The target is a DUF6262 family protein from Streptomyces.

Target sequence: MNRKRARVLKTLNEMTVKGEKITFLRLARTARVSNWLVYAEGLREHIEEAIKKQSGAAQREAEAGSDVSTESLAADLELATAELRILRAERDQLKAAMSRLRETEAERDQLRELLKETEEKLKPTLKESRSPSSHRAGK

Starting minibinder sequence: SEEEERRFEREYREFLEAVRAADLPEARENLRIAVELAGDLARVGNHRQASGWYQLAVRSALRIIALQQ

Co-folded model of the target and the binder:
């Protein structure tokens, strides 16, 4: 357990020194850990910080690649279009599941909170409230 | 690729088992993880795997509800 977390942090540092693009998925692949481990509390904050510090360099590389071919742009648009359809379908499935569970009295307040968190991840829109849980370590 | 698909299938199964065994704090953490991972997969165009992780988010929410009964 701690060895996998230590491997993730060591790999993160190596990617930073080498100037490699840091993403959660690339880090998980490079560190040879499960994709979901890098999102765990305690690791996520370090990885987000490293990504944020790197944003200037990644932005510069994206600008340098502005001469991408028309075929590449068409492929990106097709993928984005498919992504939007899939995300909408999954959002609707999640809302339907939450609606069915709303009938349970004790769980309705928690479902509202979970739905708000889910909607924030699916749509980068404004949250209406700050964080309802302020006890997360390492904010 | 076939290797990434097998990895996804393995991770899906393992996470689902973790959801089924989770206590309440673990189930809430699982929901957050699944939503964030799905979002990142969607951003890189991996819509099939993103859909799977959103399904796991729904199952995590259902686990939370079951634990509160």
């Amino acid at each position: 357990m701690n060895r996998k977390r230590a491997r993730v942090l060591k790999t993160l540092n190596e990617m930073t020194v080498k100037g490699e693009k840091i993403t959660f998925l690339r880090l998980a692949r490079t560190a040879r850990v499960s994709n979901w481990l890098v999102y765990a509390e305690g690791l996520r904050e370090h990885i987000e910080e490293a990504i944020k510090k790197q944003s200037g360099a990644a932005q510069r590389e994206a600008e340098a690649g502005s001469d991408v071919s028309t075929e590449s742009l068409a492929a990106d648009l097709e993928l984005a279009t498919a992504e939007l359809r899939i995300l909408r379908a999954e959002r609707d499935q999640l809302k339907a599941a939450m609606s069915r569970l709303r009938e349970t009295e004790a769980e309705r307040d928690q479902l509202r909170e979970l739905l708000k968190e889910t909607e924030e991840k699916l749509k980068p829109t404004l949250k209406e409230s700050r964080s309802p849980s302020s006890h997360r370590a390492g904010k | 690729s076939e290797e990434e698909e097998r990895r996804f299938e393995r991770e899906y199964r393992e996470f689902l088992e973790a959801v089924r065994a989770a206590d309440l704090p673990e189930a809430r953490e699982n929901l957050r993880i699944a939503v964030e991972l799905a979002g990142d997969l969607a951003r890189v165009g991996n819509h099939r795997q993103a859909s799977g992780w959103y399904q796991l988010a729904v199952r995590s929410a259902l686990r939370i509800i079951a634990l509160q009964q």

All structures here come from a model, and all effects on binding are computed from them rather than measured.

What would you expect the binder substitutions Glu11→Gln and Ala18→Met to do to binding? Both are in helix 1, where Glu11 lies against target Ser34, Asn35 and Trp36, and Ala18 has no steady partner. They probably strengthen it, and this variant becomes the current lead. Gln11 retains a hydrogen bond to the target's Asn35 backbone but leaves Trp36, which Met18 now reaches as the binder shifts. Methionine covering that ring may explain the gain, though the substitutions came together.

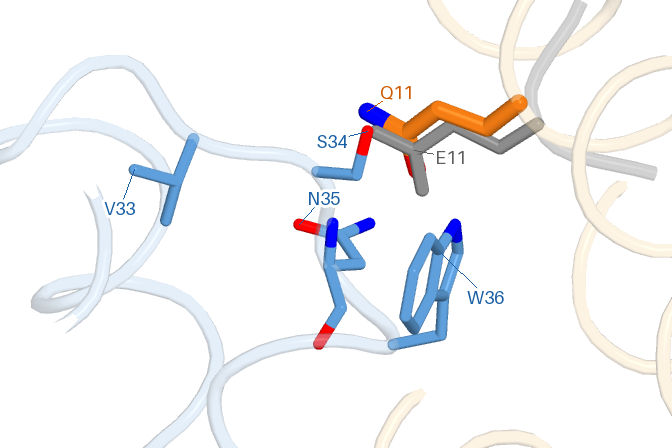
Glu11→Gln near target Ser34, Asn35 and Trp36, with the old side chain gray, the new one orange and target residues blue. Throughout, dashed lines are the polar contacts of just the one model drawn; only those that persist from model to model count as bonds in the text.

If only improved binding earns a place, does Ile33→Phe with Glu36→Trp qualify? In helix 2, Ile33 touches target Trp36, Tyr39 and Ala40, while Glu36 touches Tyr39. It doesn't; predicted binding falls sharply. The model can no longer place the binder reliably. Two large rings on neighbouring turns may crowd a closely fitted surface.

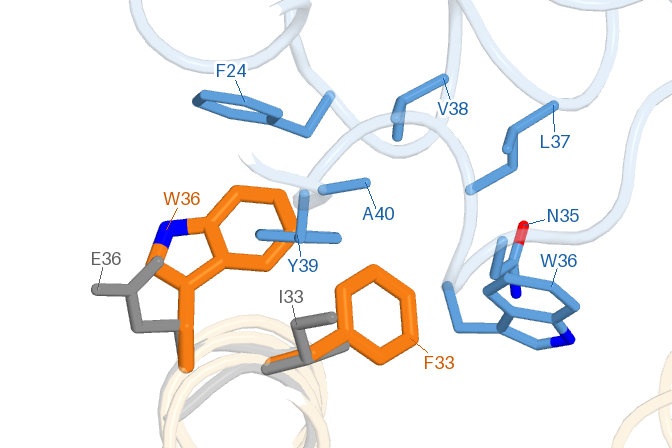
Ile33→Phe and Glu36→Trp, laid onto the earlier pose near target Phe24, Trp36, Tyr39 and Ala40.

True or false: does Ile33→Ala with Ser51→Gly strengthen binding? Ile33 sits against target Trp36, Tyr39 and Ala40, and Ser51 in helix 3 grazes target Glu90. False; modelled binding is much weaker, with no dependable arrangement. Alanine may leave a gap beside the target's rings, and glycine may loosen its helix.

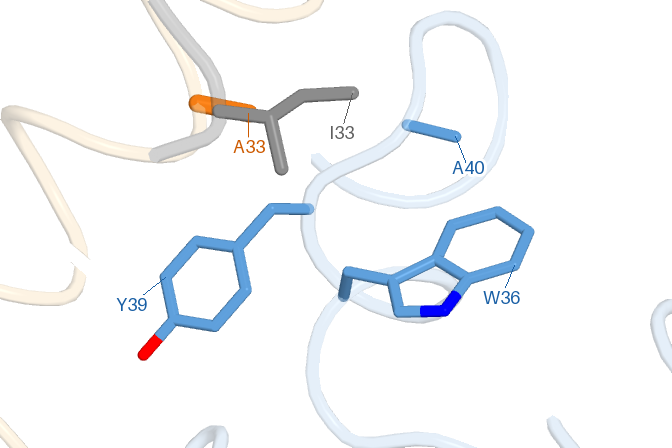
Ile33→Ala on the earlier pose, beside target Trp36, Tyr39 and Ala40.

Does the variant with Leu41→Val and Tyr54→Gln lose affinity? Leu41 in helix 2 meets target Leu25, and Tyr54 in helix 3 meets target Leu94. Yes, predicted affinity drops, and the binder's position becomes uncertain. Each substitution offers a target leucine less nonpolar surface, so either could be responsible.

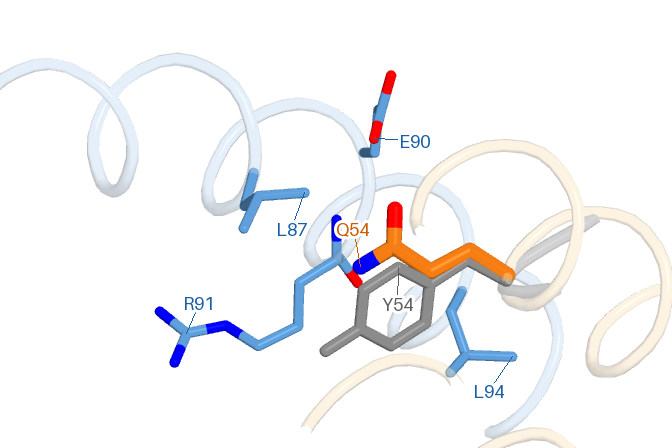
Tyr54→Gln on the earlier pose, near target Leu87, Glu90, Arg91 and Leu94.

Would Phe15→Asp with Leu31→Phe count as affinity maturation? Phe15 in helix 1 rests on target Trp36, while Leu31 in helix 2 makes no lasting target contact. No, computed affinity erodes badly, and no reliable complex emerges. Putting a charge where one ring met another is the likelier cause, although Phe31 could also disturb the binder's fold.

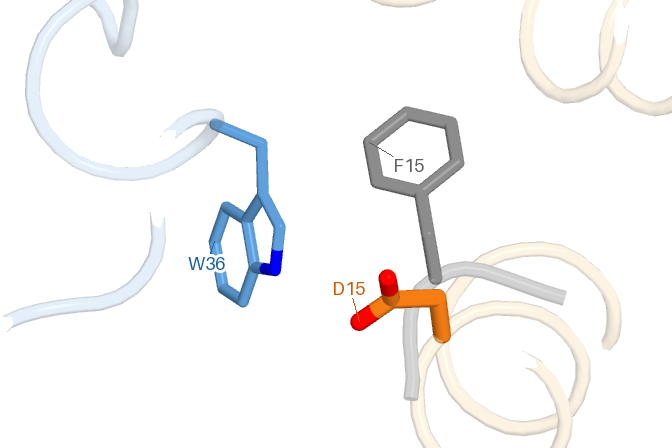
Phe15→Asp on the earlier pose, beside target Trp36.

Any binding benefit from Glu36→Met alone? This helix 2 glutamate lies against target Tyr39. Yes, a predicted benefit, and Met36 joins the current lead. The binder adjusts so that methionine touches both Tyr39 and Arg44 of the target. A flexible, uncharged chain probably suits the ring and the arginine's hydrocarbon stem, without the cost of stripping water from a carboxylate.

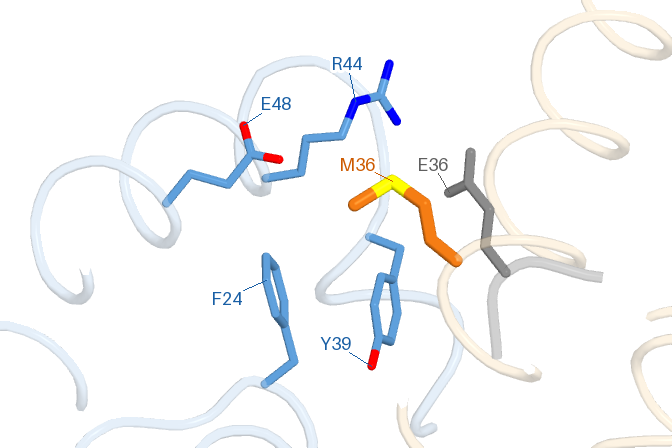
Glu36→Met among target Phe24, Tyr39, Arg44 and Glu48.

How would you expect binding to respond to Glu26→Gln and Glu29→Val in helix 2? Glu26 has no steady partner. Glu29 forms a salt bridge with target Arg44 and hydrogen-bonds to the backbone of target Glu41, despite their like charges. It probably weakens greatly. In the shifted complex, Gln26 stays free and Val29 only brushes Glu41. Valine can make neither polar link, which plausibly accounts for the loss.

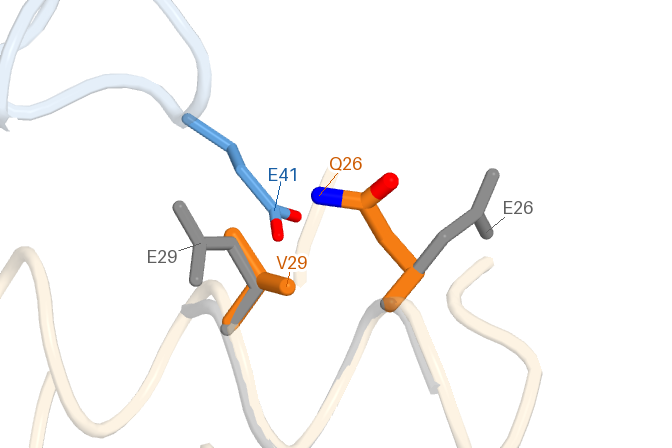
Glu29→Val and Glu26→Gln with target Glu41, the old binder laid onto the new pose.

With a budget only for stronger binders, would you accept Glu4→Arg with Ser51→His? Glu4 in helix 1 forms a salt bridge with target Arg29, and Ser51 now has no steady contact. You wouldn't; expected binding drops steeply, and the binder has no trustworthy placement. Reversing the charge may turn attraction into repulsion, though the bulkier His51 could contribute.

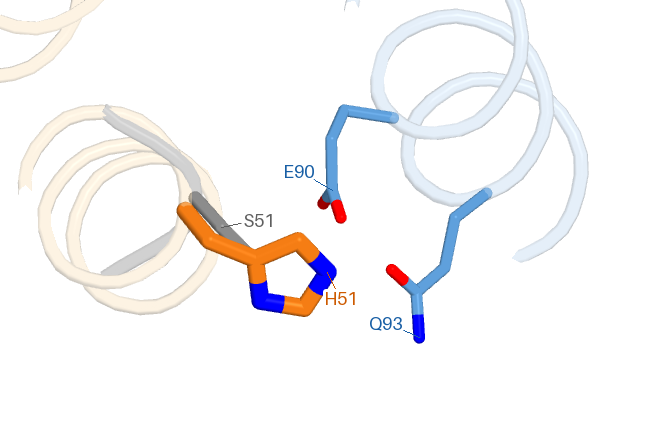
Ser51→His on the earlier pose, near target Glu90 and Gln93.

Is it true that Arg32→Gln strengthens binding? This helix 2 arginine presses against target Arg44, bringing two positive charges close. False; predicted binding gets far weaker. The binder moves, and Gln32 hardly reaches Arg44. Arginines can stack through their flat ends, so the contact may be worth more than the repulsion costs.

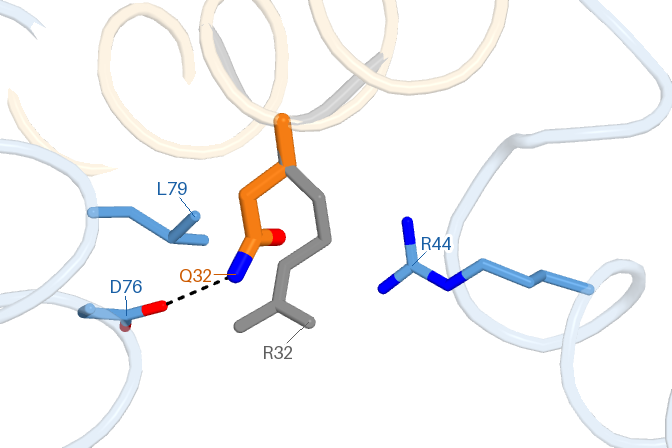
Arg32→Gln on the new pose, near target Arg44, Asp76 and Leu79.

Is affinity lost with Ile33→Tyr and Ile65→Val? Ile33 nestles among target Trp36, Tyr39 and Ala40, whereas Ile65 in helix 3 has no steady partner in the current lead. Yes, a large loss is predicted, with no convincing docking. Every variant with a larger or smaller residue at binder position 33 has fared badly, suggesting a fit sized for isoleucine, although each carries a second substitution.

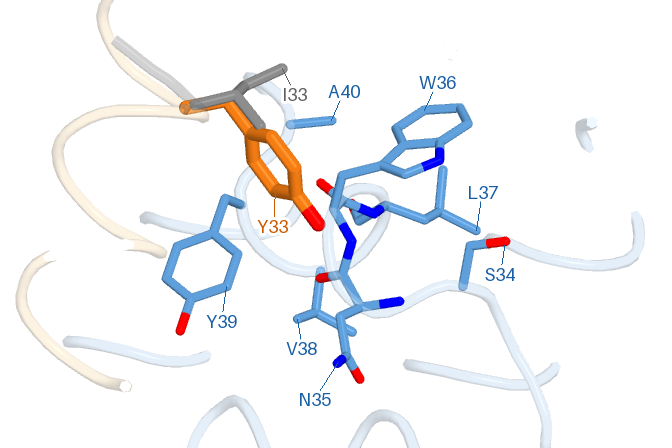
Ile33→Tyr on the earlier pose, beside target Trp36, Tyr39 and Ala40.

Do Arg32→Ala and Leu37→Glu mature affinity? The binder's Arg32 leans on target Arg44, and its Leu37, also in helix 2, contacts target Asn35, Trp36 and Tyr39. No, modelled affinity declines severely, and the complex is poorly defined. Alanine presumably forfeits the arginine contact, while glutamate pushes a charge into a largely nonpolar patch.

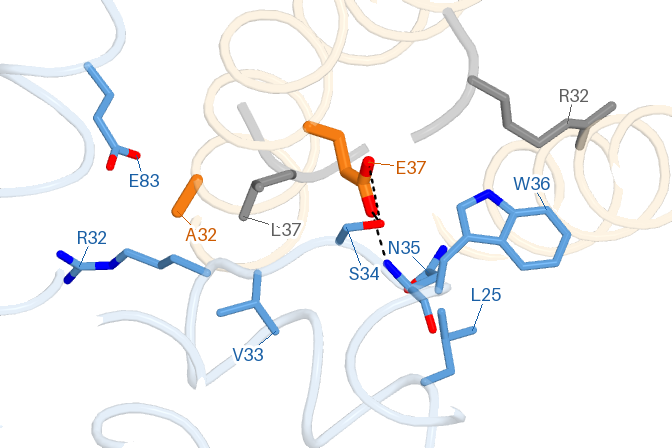
Leu37→Glu and Arg32→Ala, with target residues including Leu25, Asn35 and Trp36.

Is anything gained from Glu4→Gln with Met36→Trp? Glu4 pairs with target Arg29, and Met36 touches target Tyr39 and Arg44. Nothing; the pair is a predicted liability. The new tryptophan keeps both partners and adds target Glu48, but the salt bridge disappears, the binder shifts, and its Asp40 leaves target Leu25. The extra contact apparently cannot repay those losses.

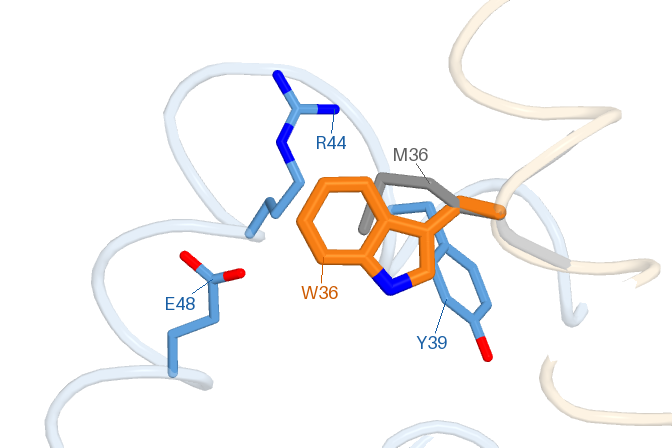
Met36→Trp on the new pose, beside target Tyr39, Arg44 and Glu48.

What, if anything, should Ala42→Val do to binding? In the current lead, this helix 2 alanine has no regular target contact. Probably nothing, so alanine stays. The binder repositions and Val42 skims target Leu87, seemingly too lightly to matter.

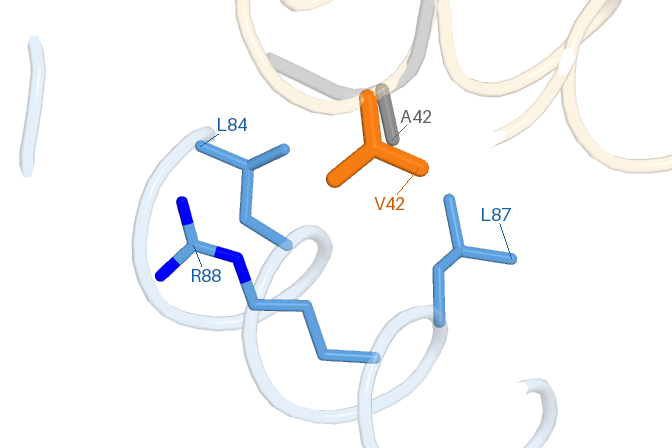
Ala42→Val on the new pose, near target Leu84, Leu87 and Arg88.

Does Glu26→Gln with Gln68→Leu qualify as an improvement? Neither Glu26 in helix 2 nor Gln68 in helix 3 steadily touches the target. It doesn't; computed binding is about flat. The binder shifts, but neither new residue finds a partner. This tolerance of Gln26 points to Glu29→Val as the likely source of the earlier loss.

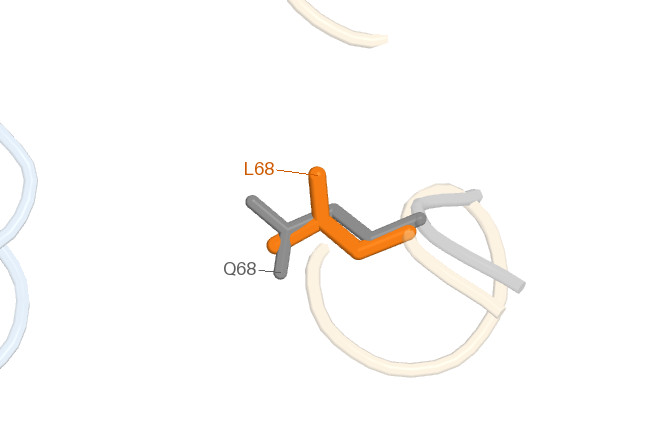
Gln68→Leu on the new pose, with no target residue close enough to draw.

True or false: do Glu14→Asp and Phe15→Ile tighten binding? In helix 1, Glu14 hydrogen-bonds to target Ser34 and Phe15 lies on target Trp36. False; predicted binding is far weaker, and the binder's placement is unresolved. Both substitutions look conservative, but aspartate may fall short of the serine, and isoleucine lacks an aromatic face for the tryptophan.

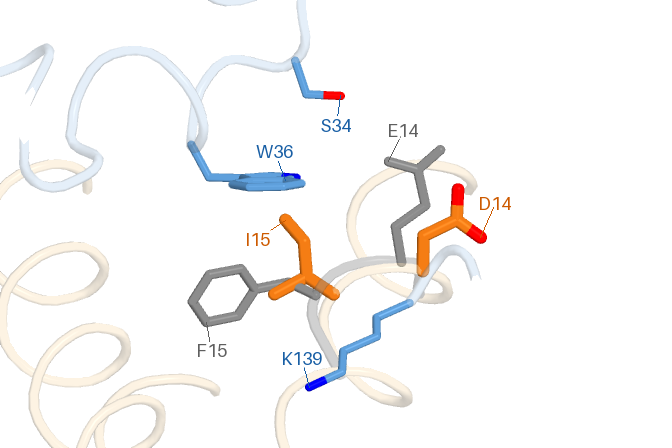
Glu14→Asp and Phe15→Ile on the earlier pose, near target Ser34, Trp36 and Lys139.

Does Phe15→Asp with His47→Tyr cost affinity? Phe15 contacts target Trp36, while His47 in helix 3 has no steady partner. Yes, expected affinity falls a long way, again without a reliable complex. All three variants replacing Phe15 suffer heavily with different companion substitutions, which suggests that its ring matters.

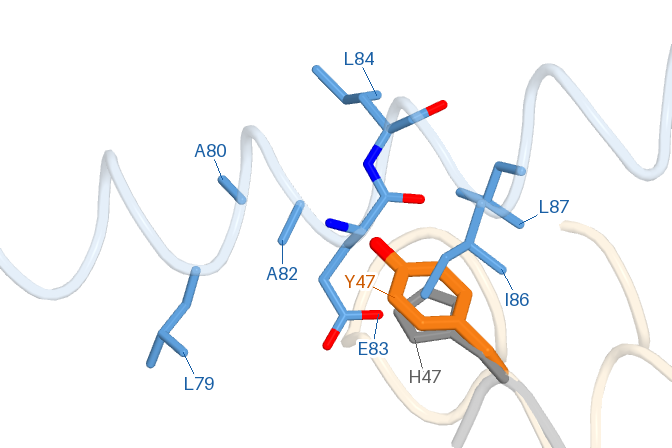
His47→Tyr on the earlier pose, near target Leu79, Glu83 and Leu87.

Would you call Glu4→Tyr with Ile65→Asp affinity-maturing? Glu4 bridges to target Arg29, and Ile65 makes no lasting target contact. No, predicted affinity erodes greatly. Neither new residue engages the target, and as the binder moves, its Arg7 loses hydrogen bonds to target Asn35 and the Val33 backbone. Losing the salt bridge may loosen helix 1's hold, and Asp65 may unsettle the fold.

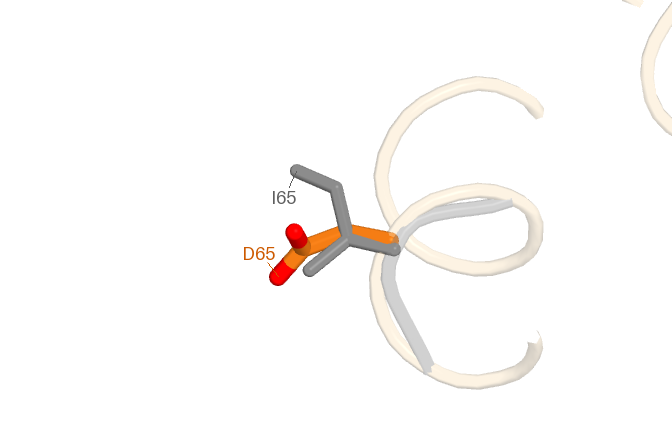
Ile65→Asp on the new pose, with no target residue near enough to show.

Any benefit from Gln11→Glu with Glu29→Asp? Gln11 touches target Ser34 and hydrogen-bonds to the Asn35 backbone, while Glu29 links to target Arg44 and the Glu41 backbone. Yes, a benefit is predicted, and both enter the current lead, returning position 11 to its starting residue. Both positions keep their contacts. As the binder shifts, its Tyr54 meets target Leu87 and its Arg7 loses a hydrogen bond to target Asn35. The shorter aspartate may seat helix 2 better, but the contacts give no clear explanation.

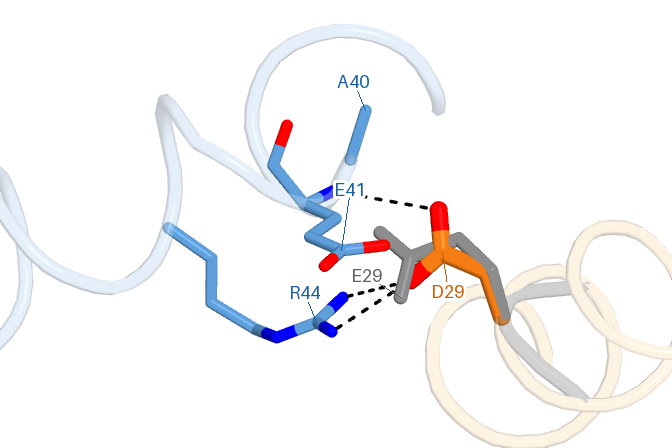
Glu29→Asp on the new pose, beside target Ala40, Glu41 and Arg44.

What effect on binding would you expect from Trp53→Met with Ile65→Tyr? In helix 3, Trp53 rests against target Trp36, and Ile65 has no steady partner. They probably weaken it greatly. Met53 still touches that tryptophan, and Tyr65 grazes target Glu105. The binder resettles, bringing its Asn30, Ala34 and Leu56 onto target Trp36, but Met18 leaves the ring and Glu11 loses its hydrogen bond to the target's Asn35 backbone. The new contacts seem a poor exchange for helix 1's grip.

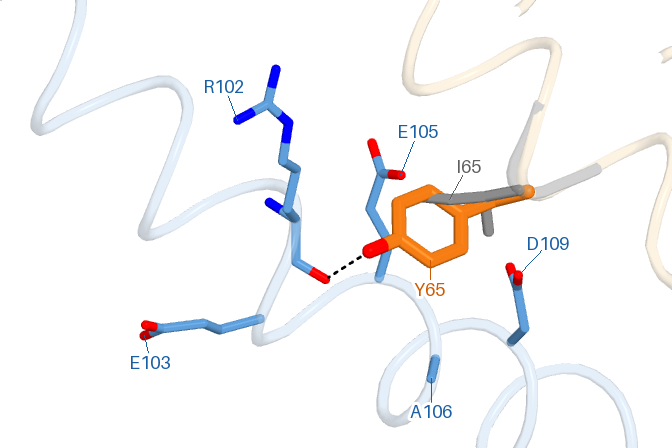
Ile65→Tyr on the new pose, near target Arg102, Glu105 and Asp109.

The best design overall carries Ala18→Met, Glu29→Asp and Glu36→Met. It has a confidently modelled interface and is predicted to bind far better than the start.

Final sequence: SEEEERRFEREYREFLEMVRAADLPEARDNLRIAVMLAGDLARVGNHRQASGWYQLAVRSALRIIALQQ

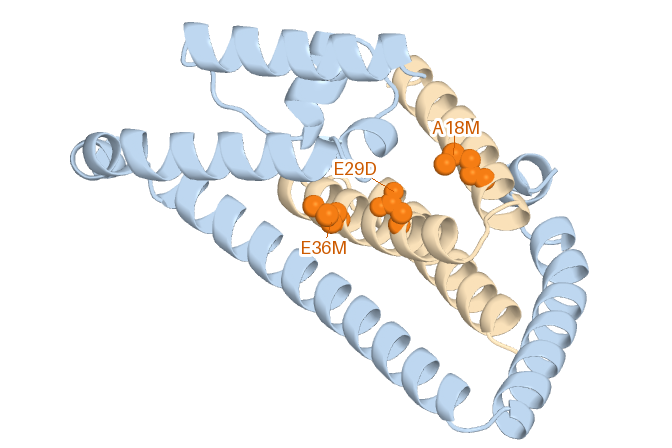
The whole final complex, target pale blue and binder pale orange, with side chains that differ from the start as orange spheres.

What, then, does this target want from a binder? The predictions favor a fitted nonpolar surface around target Trp36 and Tyr39. On the binder, that means aromatic rings at Phe15 and Trp53, medium-sized aliphatic chains at Ile33 and Leu37, and flexible methionines at 18 and 36. Only Met36 shows its benefit as a single substitution, so the other preferences are inferred from pairs. Alongside this core, binder Asp40 hydrogen-bonds to target Tyr39, binder Leu41 and Val44 cover target Leu25, and binder Tyr54 meets target Leu87.

Around the rim, the predictions favor an acid at binder position 4 facing target Arg29, a hydrogen-bond acceptor at 11 for the target's Asn35 backbone, and an acid at 29 for target Arg44 and the Glu41 backbone. They also favor keeping binder Arg32 beside target Arg44, despite the like charges.

They weigh against acids at binder positions 15 and 37, resizing Ile33, tryptophan at 36, and trading rim salt bridges or backbone hydrogen bonds for extra packing. The substitutions tried at binder positions 26, 42 and 68 appear to make little difference to computed binding.